Side-chain substitutions in a minibinder against a peptidase M15C domain

The target is a Peptidase M15C domain-containing protein.

Target sequence: MYKFSNRSLNNLKGVDMKLVDLMTEVLQKSPYDFGIAEGLRTIEKQKEYVRTGKSQTMNSYHLKGKAVDIKVYKDGEVTWDLKYYKEIADLVKRIAAEKGLKITWGGDWKTLVDGPHFQIEK

Starting binder sequence: QLDDSKMSLDDLRFFLFKQEGKEVLMKLYGVDESKANLAKPNSELQEVIKSNISLEEFQKRAKKVVKSQ

Every structure and effect described here is predicted, and none comes from measurement.

1. Q: Binder F17, in helix 1, rests against target W80, L82, Y85 and P116. What does F17V do? A: The design is predicted to bind much more weakly than the starting sequence, which remains the current lead. No reliable bound arrangement emerges. Valine is probably too short to reach across this nonpolar patch, and its branching near the backbone suits a helix poorly.

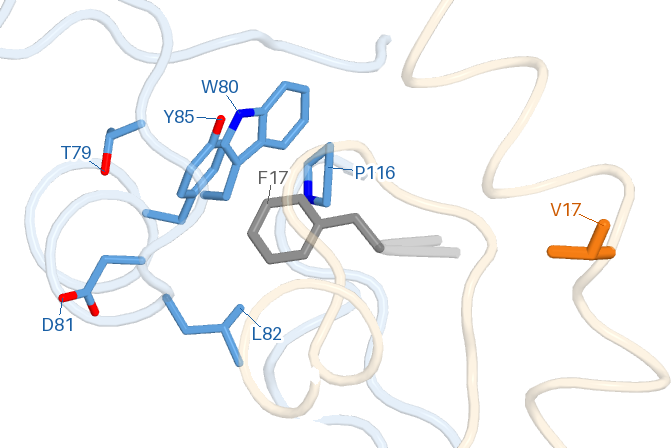
F17V is overlaid on the lead's pose near target W80, L82, Y85 and P116, with the old side chain gray, the new one orange and target residues blue. Only one of the repeated predictions is pictured each time, with dashes for its possible hydrogen bonds; the discussion ignores those that don't recur across predictions.

2. Q: Binder R13, also in helix 1, lies against target W80. How does R13F fare? A: Weaker binding is predicted, and the binder's placement becomes uncertain. Arginine can lay its flat, positively charged end over a tryptophan ring, an interaction that a neutral phenyl ring may not replace.

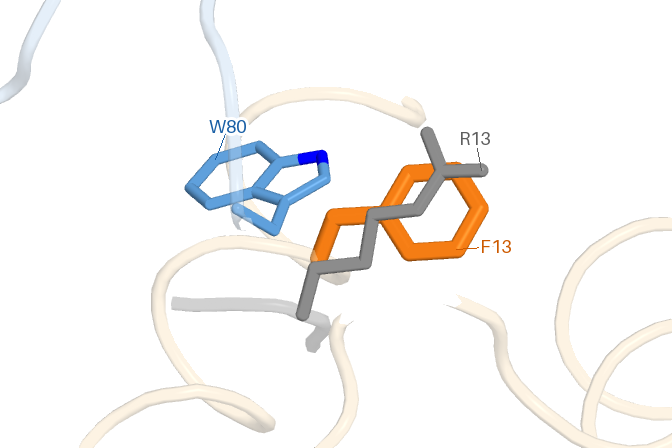
R13F is shown beside target W80.

3. Q: What if the same binder arginine, next to target W80, becomes tyrosine through R13Y? A: This design is predicted to bind far more weakly than the current lead. Its contacts cannot be assigned with confidence, so they do not explain why tyrosine costs more than phenylalanine. Both rings lack arginine's charge and flexibility, which may matter here.

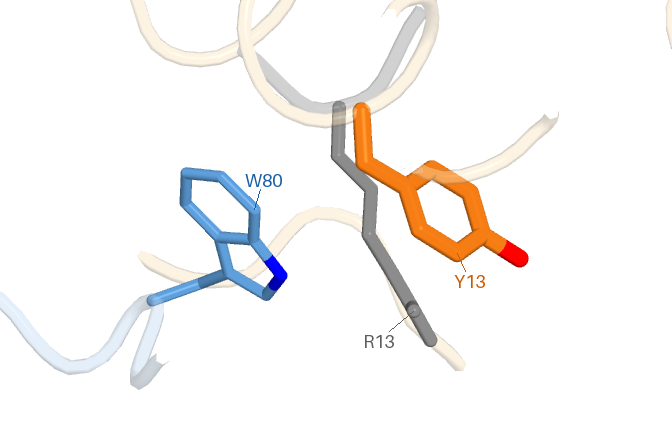
R13Y is shown with target W80.

4. Q: Binder P41, in helix 3, only grazes target L82. What follows from P41S? A: The prediction is for much weaker binding, with no dependable model of the complex. So faint a contact hardly accounts for the size of the loss. A small polar serine may offer too little nonpolar surface, or may alter how helix 3 sits.

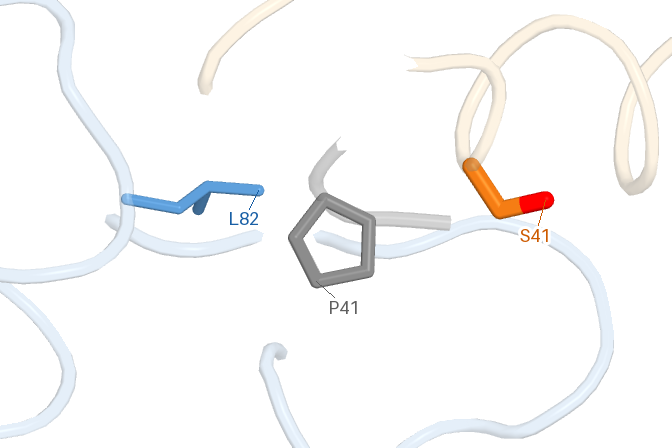
P41S is overlaid on the lead's pose near target L82.

5. Q: R13I puts an aliphatic side chain where the binder's arginine meets target W80. What is the effect? A: The design is predicted to bind much more weakly, and it settles into no clear position. With phenylalanine, tyrosine and isoleucine all falling short, the likely lesson is that hydrophobicity cannot stand in for arginine's reach or charge.

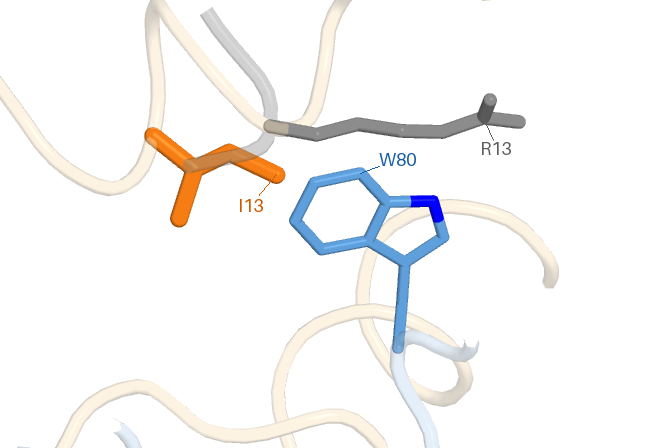
R13I is superimposed on the lead's pose beside target W80.

6. Q: Binder F15, in helix 1, leans on target K54. How does F15Q compare with the current lead? A: Binding is predicted to be far weaker, and the new contacts are uncertain. Lysine has a long hydrocarbon stem beneath its charge, and a phenyl ring plausibly covers that stem better than a polar amide does.

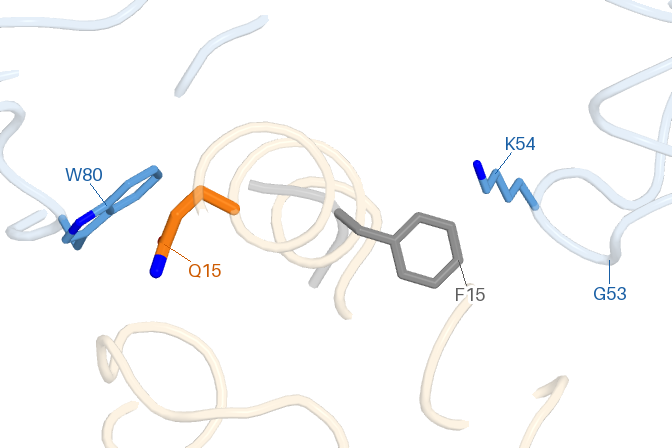
F15Q is overlaid on the lead's pose with target G53, K54 and W80.

7. Q: Binder E20, in helix 2, forms a salt bridge with target R41, and both touches and hydrogen-bonds to target S55. What does E20Q do? A: It is predicted to make the design bind more weakly, leaving the bound geometry unresolved. Glutamine keeps roughly the same size and can still hydrogen-bond, so the missing negative charge opposite target R41 is the likely cause.

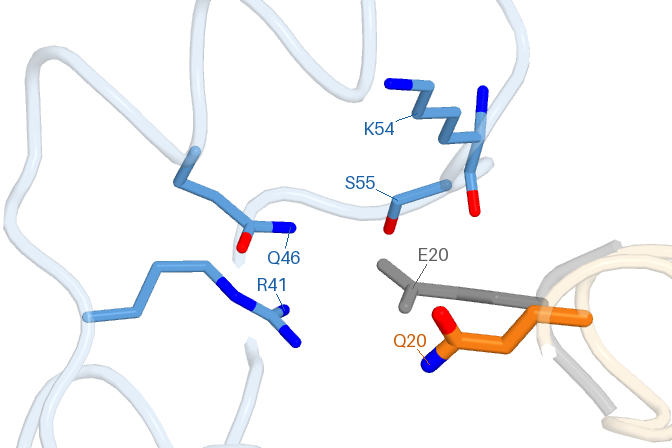
E20Q is shown among target R41, Q46, K54 and S55.

8. Q: F17W enlarges the binder ring that contacts target W80, L82, Y85 and P116. How does the design respond? A: It is predicted to bind more weakly than the current lead, though the loss is smaller than with valine. No trustworthy placement results. The rigid indole may be too bulky for a site that valine seems too short to fill.

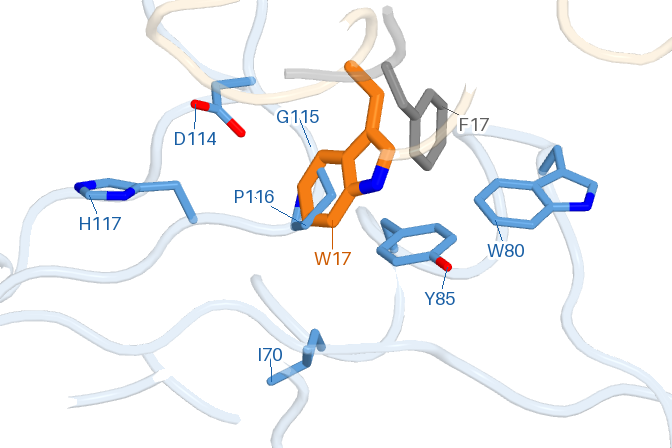
F17W is laid onto the lead's pose near target I70, W80, Y85 and P116.

9. Q: Binder K50, in helix 3, lies against target W80 and D81 and forms a salt bridge with the latter. What comes of K50I? A: Predicted binding weakens, and the complex is too uncertain to show new contacts. Isoleucine offers nonpolar surface but cannot pair with an aspartate, which suggests that lysine's charge and length are useful here.

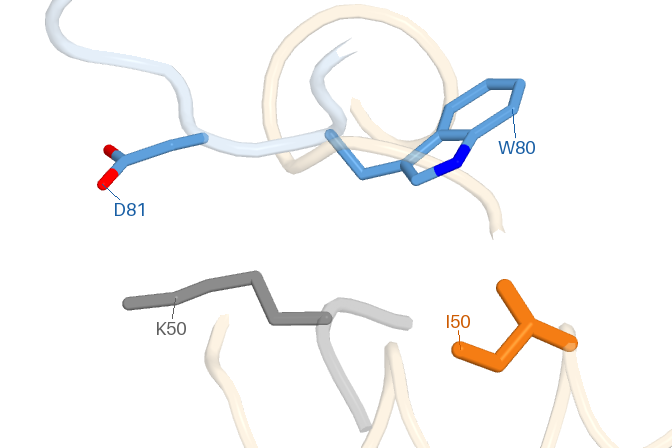
K50I is overlaid on the lead's pose beside target W80 and D81.

10. Q: Binder Q1, in the opening loop, makes only glancing contact with target T52 and G53. What happens with Q1H? A: The design is predicted to bind more weakly and has no well-defined position on the target. The marginal contacts of this residue do not explain the result.

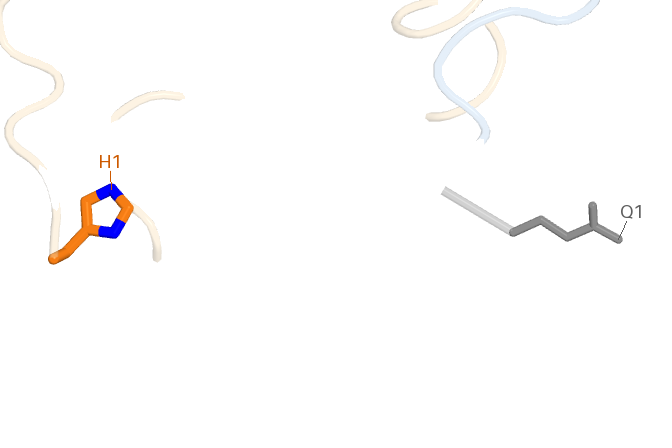
Q1H is overlaid on the lead's pose, with no target residue close enough to draw.

11. Q: F17M replaces the binder ring against target W80, L82, Y85 and P116 with an unbranched, sulfur-containing chain. What is the outcome? A: This design is predicted to bind more tightly and becomes the current lead, so F17M is carried forward. M17 keeps target W80, Y85 and P116 but gives up L82. Elsewhere, binder K27 gains a hydrogen bond to target Q56, binder D3 loses its backbone hydrogen bond to target T52, and binder I49 leaves target W80. Methionine probably fits because it reaches farther than valine and can bend in ways that phenylalanine and tryptophan cannot.

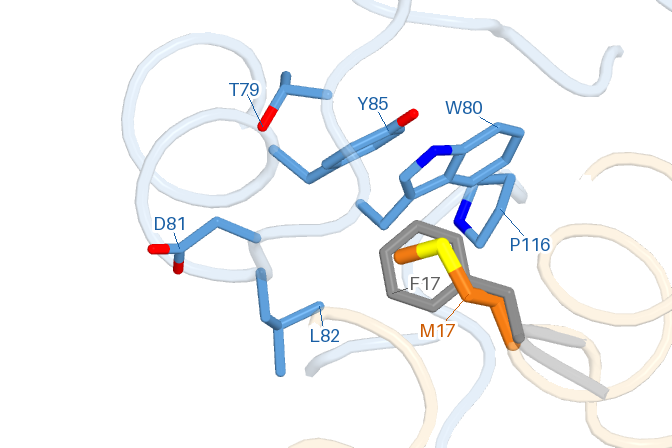
F17M is shown among target W80, L82, Y85 and P116.

12. Q: Binder K18, in the loop between helices 1 and 2, sits against target D69 and D114 and forms salt bridges with them. What does K18S do? A: Much weaker binding is predicted relative to the current lead, and no convincing complex forms in the model. Serine is short and neutral, so it presumably leaves this acidic site without a positive partner.

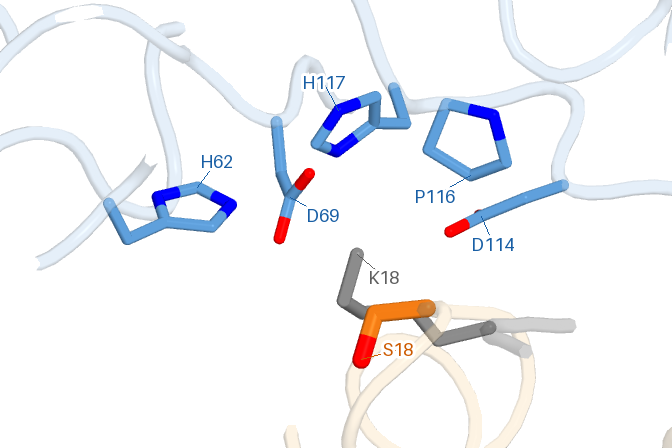
K18S is shown with target H62, D69, D114, P116 and H117.

13. Q: Binder D4, in the opening loop, has no lasting contact with the target. How does D4L fare? A: The design is predicted to bind more tightly, and the current lead now carries D4L along with F17M. L4 makes no steady contact either, but binder L2 now touches target G53 and binder L38 touches target T111. The effect appears indirect, perhaps through a shift in the loop or the removal of a negative charge, and the contacts do not settle which.

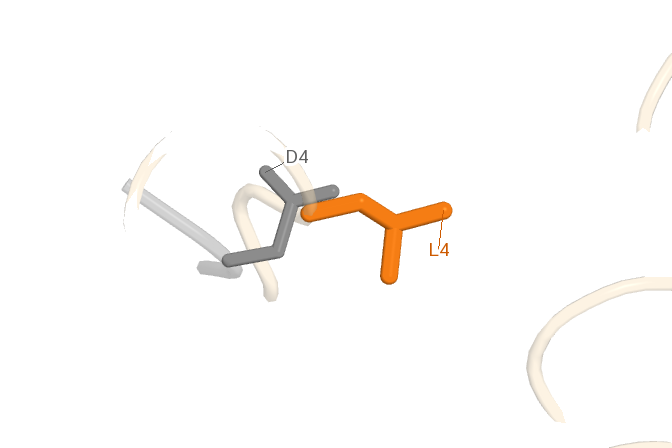
D4L is shown with no target residue near enough to include.

14. Q: In the current lead, binder V24 in helix 2 touches target G53 and K54. What is the effect of V24Q? A: Predicted binding is about the same, and the substitution is not kept. Q24 touches the same residues, while binder L2 loses contact with target K54 and binder K27 stops resting against target Q56. The position seems to tolerate a longer polar side chain without profiting from it.

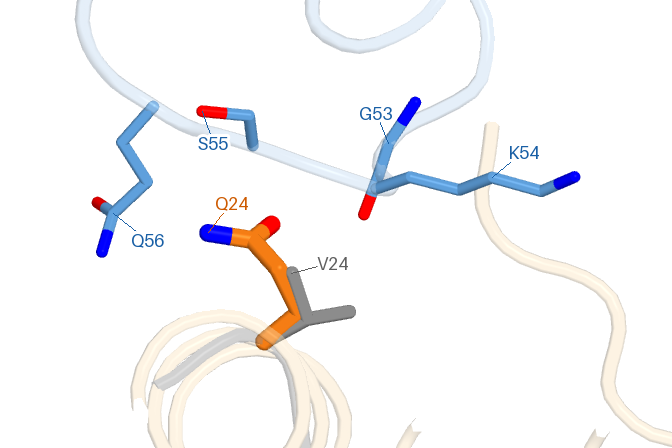
V24Q is shown beside target G53, K54, S55 and Q56.

15. Q: Binder F14, in helix 1, nestles among target A37, K71, W80 and P116. What follows from F14H? A: The design is predicted to bind far more weakly than the current lead. H14 still meets target K71, W80 and P116 and adds a hydrogen bond to the backbone of target I70, but it loses target A37. Binder M17 picks up target L82, while binder L2 leaves target G53 and binder K27 no longer lies against target Q56. The new hydrogen bond probably cannot repay the cost of putting a smaller, more polar ring into a largely nonpolar pocket.

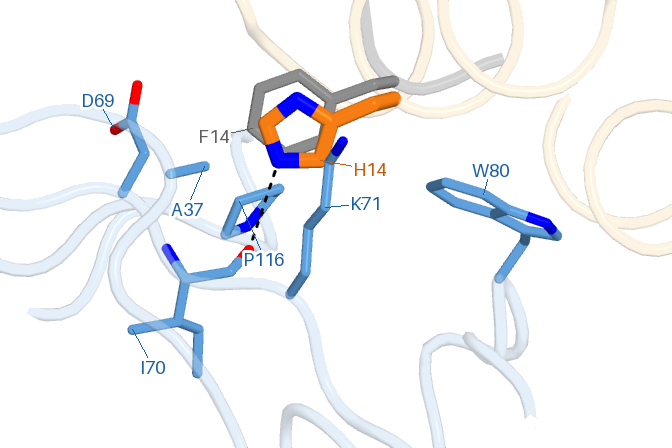
F14H is shown among target A37, D69, I70, K71, W80 and P116.

16. Q: Binder N42, in helix 3, hydrogen-bonds to the backbone of target T111 and V113 and touches target L112 and V113. What does N42M change? A: Predicted binding is essentially unchanged, so the current lead keeps N42. M42 contacts only target L112. Binder E23 gains contact with that leucine and binder L38 loses it, while binder Q19 loses hydrogen bonds to target T111 and the target L112 backbone. New nonpolar contact may roughly offset the lost interactions.

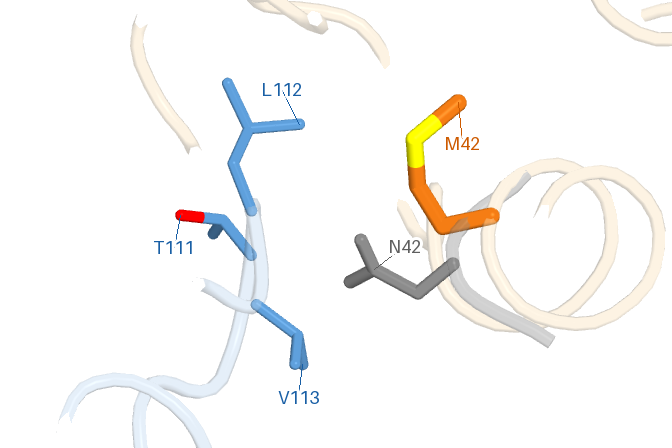
N42M is shown next to target T111, L112 and V113.

17. Q: In the current lead, binder P41 in helix 3 has no persistent target contact. How does P41F compare? A: Tighter binding is predicted, and this design becomes the current lead. F41 rests on target L112, which binder N42 no longer touches. A large nonpolar ring likely covers the leucine in a way that proline cannot. Serine would offer no such cover either, although P41S is made in the starting sequence, so the comparison is indirect.

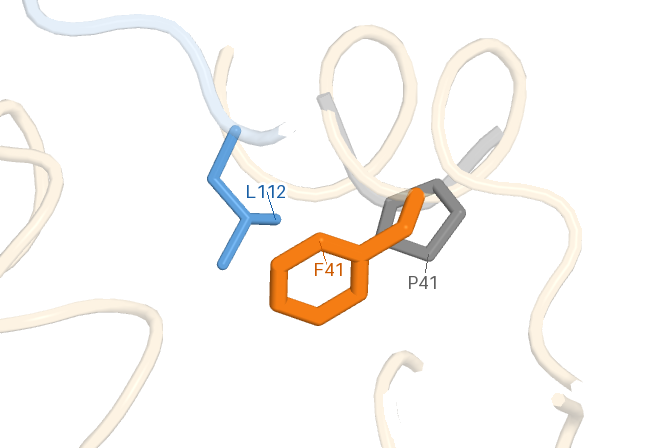
P41F is shown with target L112.

The best design overall carries D4L, F17M and P41F, and it is predicted to bind much more tightly than the starting design, with a confidently modelled interface. Its sequence is: QLDLSKMSLDDLRFFLMKQEGKEVLMKLYGVDESKANLAKFNSELQEVIKSNISLEEFQKRAKKVVKSQ

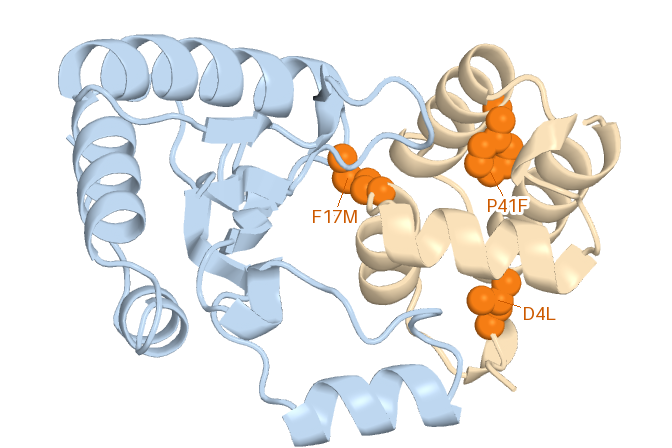
The whole final complex is shown with the target pale blue, the binder pale orange and the side chains from D4L, F17M and P41F as orange spheres.

The predictions favor a binder that places well-fitted nonpolar side chains around target W80 and P116. That means phenylalanine over histidine at binder position 14, and flexible methionine at 17 over an aromatic ring or short valine. Nearby, they favor binder R13 against target W80 and binder F15 against target K54. Around target L112, phenylalanine is preferred at binder position 41, joining binder Q19, K22, M26, E33 and L38 on that leucine.

They also favor matched charges: binder K18 with target D69 and D114, binder E20 with target R41, and binder K50 with target D81. In the binder's opening loop, leucine is preferred to aspartate at position 4 and glutamine to histidine at position 1, for reasons that direct contacts do not reveal. Binder positions 24 and 42 accept glutamine and methionine, respectively, with little predicted change. The substitutions to avoid, on these predictions, are those that remove the paired charges, swap binder R13 for a hydrophobic or aromatic residue, or put polar side chains at binder positions 14, 15 or 41.